# Fitting a minibinder to a gibberellin regulated protein

The surface covered by this binder was a helical face of a gibberellin regulated protein from flowering plants (Mesangiospermae). Aromatic side chains lay at its centre, bordered by polar residues and loops. The 89-residue minibinder met it with helices 1, 3 and 4 and a connecting loop.

Target sequence: MLSEKAKELENPSGPIHKEGGEGSLTIGQCPAACNVRCSATSHKKPCLFYCNYCCNKCLCVPSGTYGHKEECPCYNNWKTQEGGPKCP

Starting binder sequence: QEEEEKEAEKFAEAFVENNMDFFEEELPEEIKKAESLEELREVFKTFLEELPKEWPGDVDEEEARMLELIVKFAAELMLKRKRARRAAQ

A model of the two together, with the target as the first chain:
């Protein structure tokens, strides 16, 4: 059974994210969104690859070049085997 | 089990179709030199095996399987692109 916190996530009504969350992008929009997301990293090749890898599944890329992953729960929840983020 | 593999193949094929420009930008000389499907598979395999070592540092079994599928579809699509470009010249 889902917790009270899970219910809150199912019914967010904040000023952001629900209209711009998962599924807010088309697959064709992923490369452009990822170019922005990866514009500040020293690891541009893996950033672009994994950003698009995650975007093709989640149809969402967090705003800015860092952080804001709460905007995209699917993107945020994807972890490596060691528990670090898979999606930049 | 069979449905999961079909979903993985659909994802990999779509990913490749939507991201081939990335591969061409990163591997222009390697792709230009490759003349066969097997040479193209080796180009993409080598690239994708090295990429996660830079970041994020590890690859689980599900991702490794997906990368193999991506290699397969990328090589197939690139060979078709190269042949179409040659025919158009």
């Amino acid at each position: 059974m889902l917790s009270e916190k899970a219910k809150e996530l199912e019914n967010p009504s904040g000023p952001i994210h629900k209209e711009g969350g998962e599924g807010s992008l088309t697959i064709g929009q992923c490369p452009a969104a990822c170019n922005v997301r990866c514009s500040a990293t020293s690891h541009k090749k893996p950033c672009l690859f994994y950003c698009n890898y995650c975007c093709n599944k989640c149809l969402c890329v967090p705003s800015g070049t860092y952080g804001h992953k709460e905007e995209c729960p699917c993107y945020n929840n994807w972890k490596t085997q060691e528990g670090g983020p898979k999606c930049p | 089990q069979e449905e999961e593999e079909k979903e993985a193949e659909k994802f990999a094929e779509a990913f490749v179709e939507n991201n081939m420009d990335f591969f061409e930008e990163e591997l222009p000389e390697e792709i230009k030199k490759a003349e066969s499907l097997e040479e193209l598979r080796e180009v993409f395999k080598t690239f994708l095996e090295e990429l996660p070592k830079e970041w994020p540092g590890d690859v689980d079994e599900e991702e490794a399987r997906m990368l193999e599928l991506i290699v397969k579809f990328a090589a197939e699509l690139m060979l078709k692109r190269k042949r179409a470009r040659r025919a158009a010249q």

Structures and outcomes alike were computed rather than measured, with changes in binding read from how a structure prediction model scored each interface. Every variant was made from the working design, the best so far, which at first was the starting binder.

## Around the target's Pro46 and Phe49

The first design, L51A, shortened a helix 3 leucine that lay against the target's Lys45, Pro46 and Phe49. Computed binding went down sharply. Alanine reached only Pro46, and the salt bridge from binder Glu26 to target Lys45 disappeared. Leucine probably filled a nonpolar space that a methyl group could not.

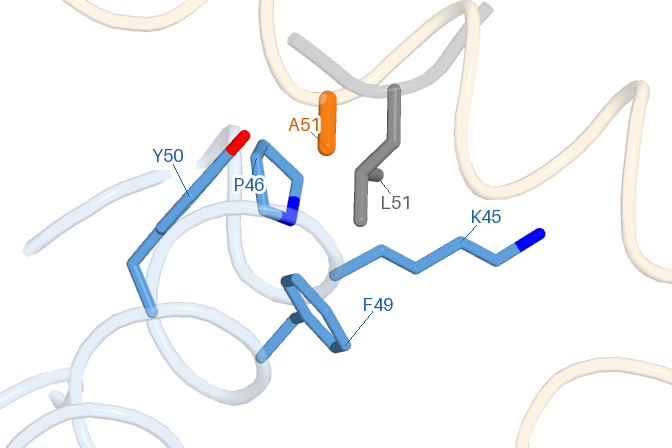
L51A beside target Lys45, Pro46, Phe49 and Tyr50, with the old side chain gray, the new one orange and target residues blue. Each close-up shows one of several predicted models, with close polar atoms joined by dashes; the text follows the consensus of the predictions, so the two can differ.

A14S+E54P changed a helix 1 alanine that grazed target Asn56 and a helix 3 glutamate that touched target Pro46 and hydrogen-bonded to His43. The pair was predicted to bind worse. Serine brushed target Ile27, proline met Tyr50, and binder Trp55 lost several contacts. Proline's rigid backbone may have displaced the adjoining loop, though its effect was not isolated.

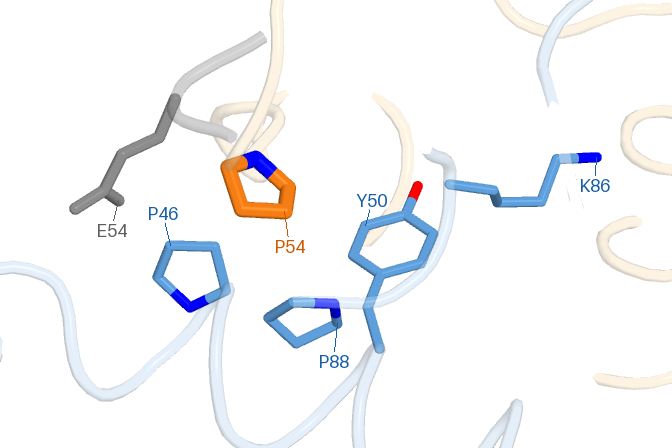
E54P near target Pro46, Tyr50, Lys86 and Pro88, with the old binder laid onto the new pose.

F11D+F22H+E54R replaced the same glutamate and two helix 1 rings: Phe11, which covered target Tyr53, Asn56 and Lys57, and Phe22, which met target Leu48 and Phe49. This design was far inferior by the score. Aspartate and arginine only skimmed the target, and histidine made no lasting contact. Lost hydrophobic burial plausibly contributed.

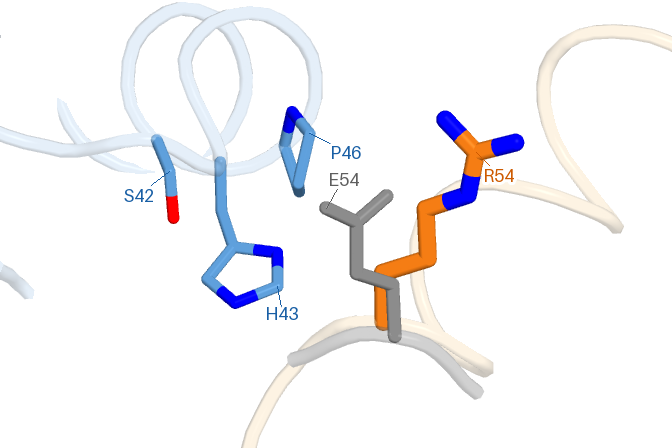
E54R with target Ser42, His43 and Pro46.

F15L exchanged another helix 1 ring, which touched target Phe49, Asn52, Tyr53 and Asn56. The edit was predicted to be harmless, with no clear gain, and was not kept. Leucine retained all those partners but Phe49, while binder Asn19 gained a hydrogen bond to target Asn52. A sizeable aliphatic side chain apparently sufficed.

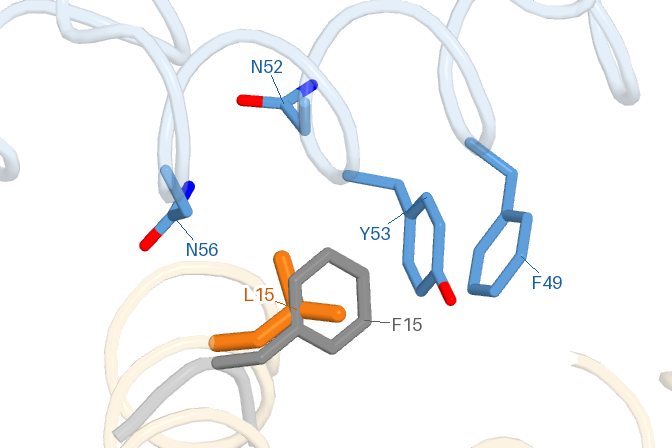
F15L among target Phe49, Asn52, Tyr53 and Asn56.

## The central helix and its neighbouring loops

N19H+L48F+I70H altered residues in helices 1, 3 and 4 that rested on target Asn52, Phe49 and Tyr53, respectively. Computed binding fell steeply. The binder could no longer be placed reliably, so there were no contacts to interpret. Three larger side chains may have crowded the interface.

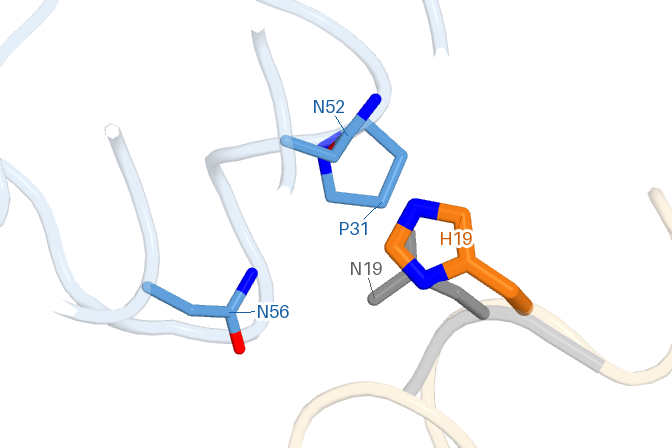
N19H near target Pro31, Asn52 and Asn56.

N19G+D58Y removed the asparagine beside target Asn52 and a loop aspartate that hydrogen-bonded to target Thr80 and the backbone of Gln81 and Glu82. The design was predicted to bind much worse. Glycine lost touch with the target, and tyrosine merely brushed Thr80. Removing a negative charge near Glu82 seemingly could not repay the lost polar contacts.

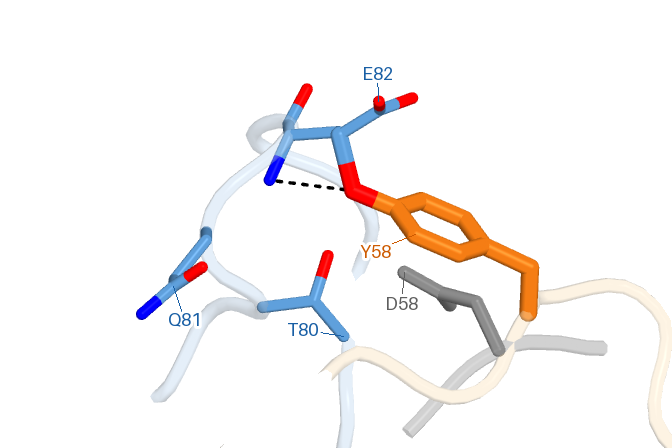
D58Y beside target Thr80, Gln81 and Glu82.

E13R+E35K+P52A reversed two charges that had no persistent target partner and replaced a helix 3 proline that grazed target Tyr50. Computed binding stayed about level, and the working design was retained. Alanine grazed the same tyrosine, while binder Trp55 gained contact with target Cys47 and traded packing against Lys86 for a hydrogen bond to its backbone. Gains and losses may have cancelled.

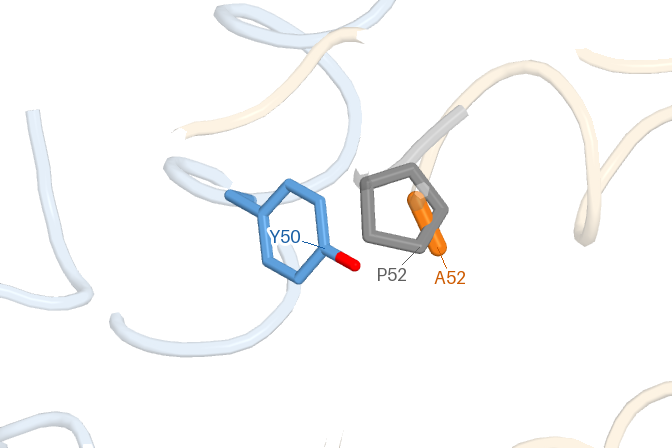
P52A next to target Tyr50.

## The target's Tyr53 and Tyr50

I70K put lysine in place of a helix 4 isoleucine that leaned on target Tyr53. The edit was predicted to be very harmful, and no dependable binding arrangement emerged. Burying a charge means stripping away its water, which probably explained why a nonpolar side chain suited this spot better.

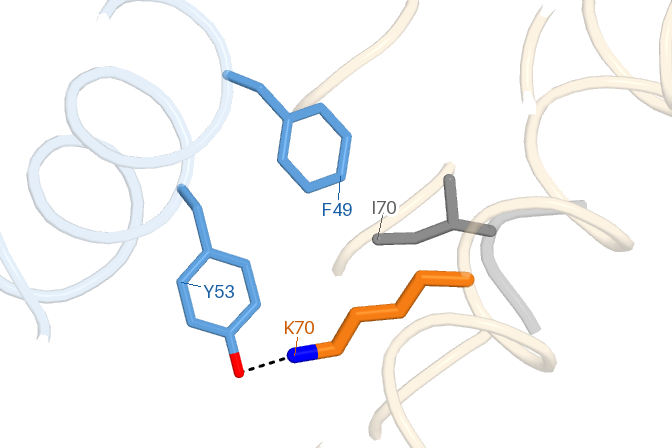
I70K with target Phe49 and Tyr53.

K45L+P56I+E63I changed the binder's Lys45, which had no regular target contact; its Pro56, which touched target Tyr50 and Thr80; and its Glu63, which hydrogen-bonded to target Tyr50 and formed a salt bridge with Lys86. By the score, the result was greatly inferior. Its placement was uncertain. Isoleucine could supply neither of the glutamate's polar bonds, one possible cause among several.

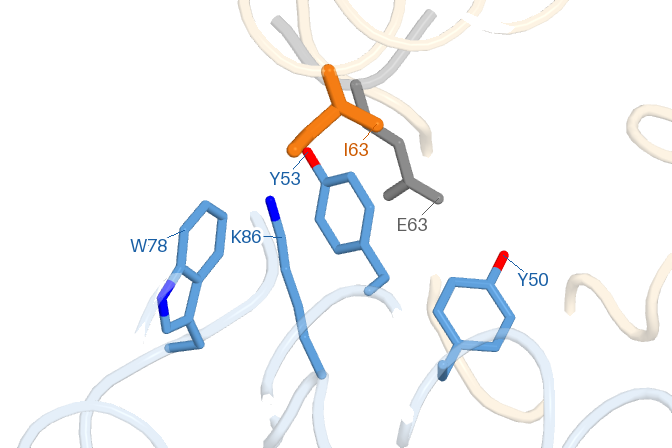
E63I among target Tyr50, Tyr53, Trp78 and Lys86.

F11Y+F47D added a hydroxyl to the ring over target Tyr53, Asn56 and Lys57 and replaced a helix 3 phenylalanine that skimmed target Lys45. Computed binding dropped a long way. Tyrosine lost Lys57 but hydrogen-bonded to the Tyr53 backbone, and aspartate formed a salt bridge with Lys45. These contacts did not explain so large a fall; perhaps Phe47 had supported the binder's own fold.

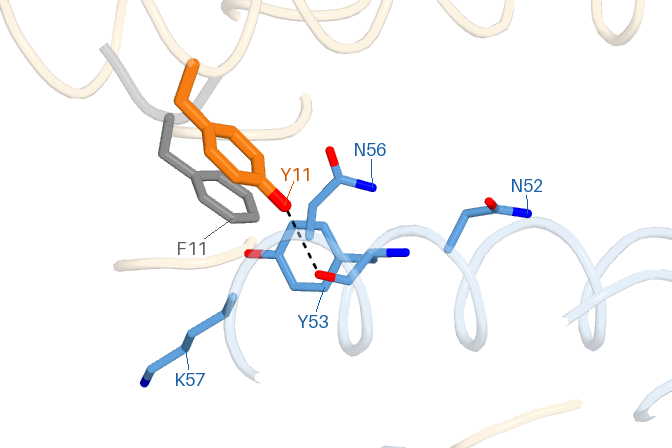
F11Y beside target Asn52, Tyr53, Asn56 and Lys57.

F11Q+A14M+F22M edited helix 1 at the ring over target Tyr53, the alanine near Asn56 and the ring against Leu48 and Phe49. This design was predicted to bind worse. Binder Met22 kept both partners and Met14 lightly touched target Ile27 and Asn56, but Gln11 held no stable contact. That made the loss of Phe11 the likeliest cause, though an unproven one.

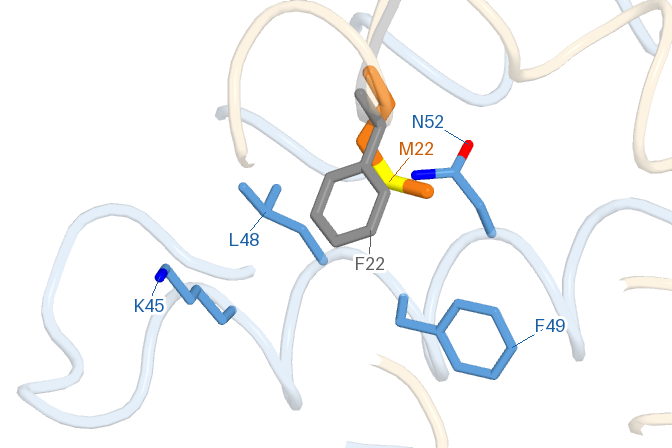
F22M near target Lys45, Leu48, Phe49 and Asn52.

A14S+F23A+L48T changed that alanine again, along with binder Phe23, which grazed target Phe49, and binder Leu48, which sat against it. Together they were predicted to destabilize the complex severely. No trustworthy pose remained. Smaller side chains may have eroded the hydrophobic support around Phe49.

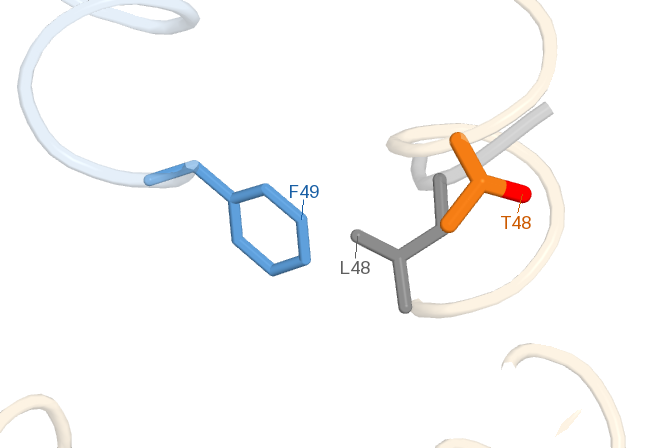
L48T beside target Phe49, with the variant laid onto the earlier design's pose.

P56Y+E63M replaced the loop proline on target Tyr50 and Thr80 and the glutamate linking target Tyr50 and Lys86. Computed binding went down. Tyrosine hydrogen-bonded to the backbone of target Pro85, Lys86 and Cys87, and methionine touched Tyr50, Tyr53 and Lys86. However, the salt bridges to target Lys86 and Lys45 vanished, as did hydrogen bonds to Tyr50 and His43, and these losses may have outweighed the additions.

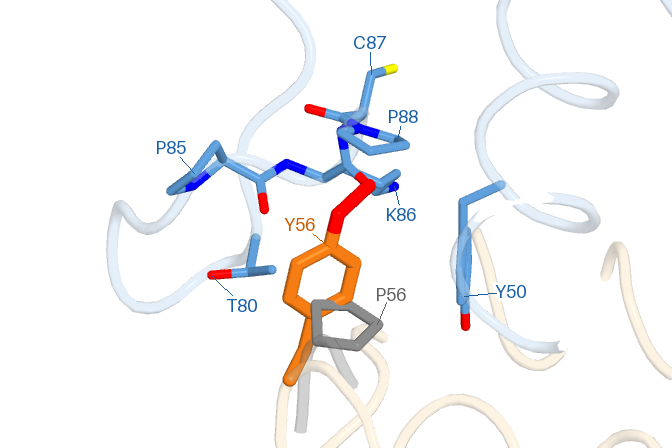
P56Y with target Tyr50, Thr80 and Pro85 through Pro88.

## From the Ile27 rim to the aromatic centre

N18Y enlarged a helix 1 asparagine that touched target Ile27. The edit was predicted to be helpful, and this became the working design. Tyrosine kept Ile27 and also reached target Gly28. Glycine leaves its backbone exposed, so a flat ring could plausibly cover more of this rim.

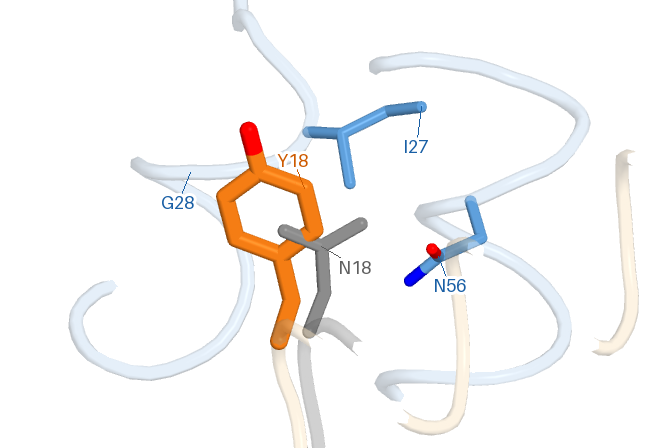
N18Y near target Ile27, Gly28 and Asn56.

E9R+P52A, added to that design, changed a helix 1 glutamate with no lasting target contact and the proline that grazed target Tyr50. Computed binding went up, and both edits were carried forward. Arginine found no steady partner, and alanine still only brushed Tyr50. Binder Trp55 gained target Cys47 and a hydrogen bond to the Lys86 backbone, binder Glu63 reached target Trp78, and binder Pro56 left its old partners. The loop may have settled more favorably, but P52A had accompanied a similar shift earlier without benefit, so it could not be credited alone.

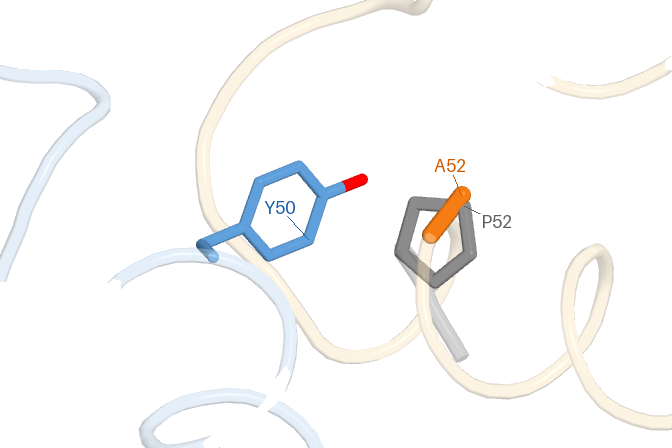
P52A alongside target Tyr50.

L48I+L67H+E68K altered two binder leucines resting on target Phe49 and a helix 4 glutamate that lacked a target partner. The design was superior by the score, and all three edits were kept. Isoleucine and histidine both still met Phe49, while lysine made no sustained contact. Histidine might have paired well with the aromatic ring, but the unchanged partners left the gain unexplained.

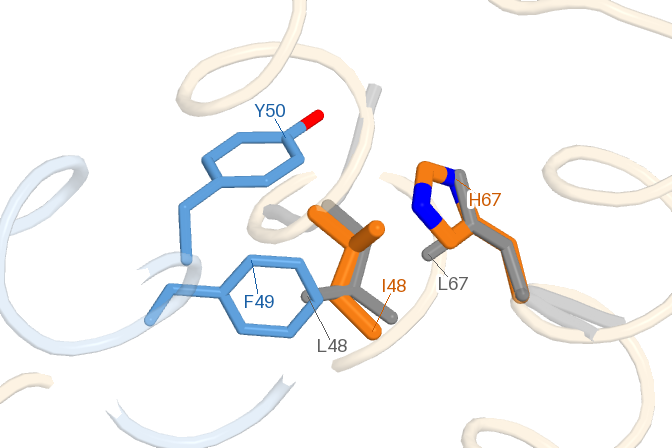
L67H and L48I with target Phe49 and Tyr50.

## The whole interface

The best design overall carried E9R+N18Y+L48I+P52A+L67H+E68K. It was predicted to bind far better than the starting binder, with a confidently modelled interface.

Final binder sequence: QEEEEKEARKFAEAFVEYNMDFFEEELPEEIKKAESLEELREVFKTFIEELAKEWPGDVDEEEARMHKLIVKFAAELMLKRKRARRAAQ

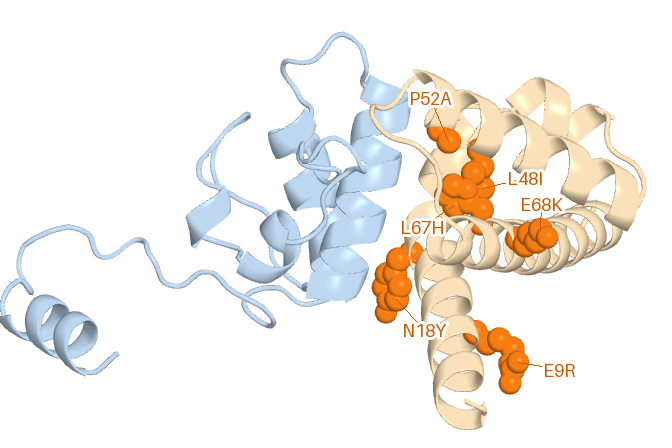
The final complex, with the target pale blue, the binder pale orange and side chains that differ from the start as orange spheres.

The predictions favored a largely hydrophobic cover for the target's Pro46, Phe49 and Tyr53. Single edits supported binder Leu51 over alanine and Ile70 over lysine, and favored tyrosine at position 18. Combined edits suggested keeping Phe11 and an aliphatic residue at binder position 48. Position 15 accepted phenylalanine or leucine, and position 67 accommodated leucine or histidine.

Around that centre, the best design retained binder Glu26, Glu54 and Glu63 for the target's Lys45, His43 and Lys86, respectively, along with the binder loop's Asp58 and its never-edited Trp55. The predictions argued against cutting central side chains down to alanine, putting charge against the target's Tyr53, or trading established polar bonds for bulk, even when new contacts appeared in exchange.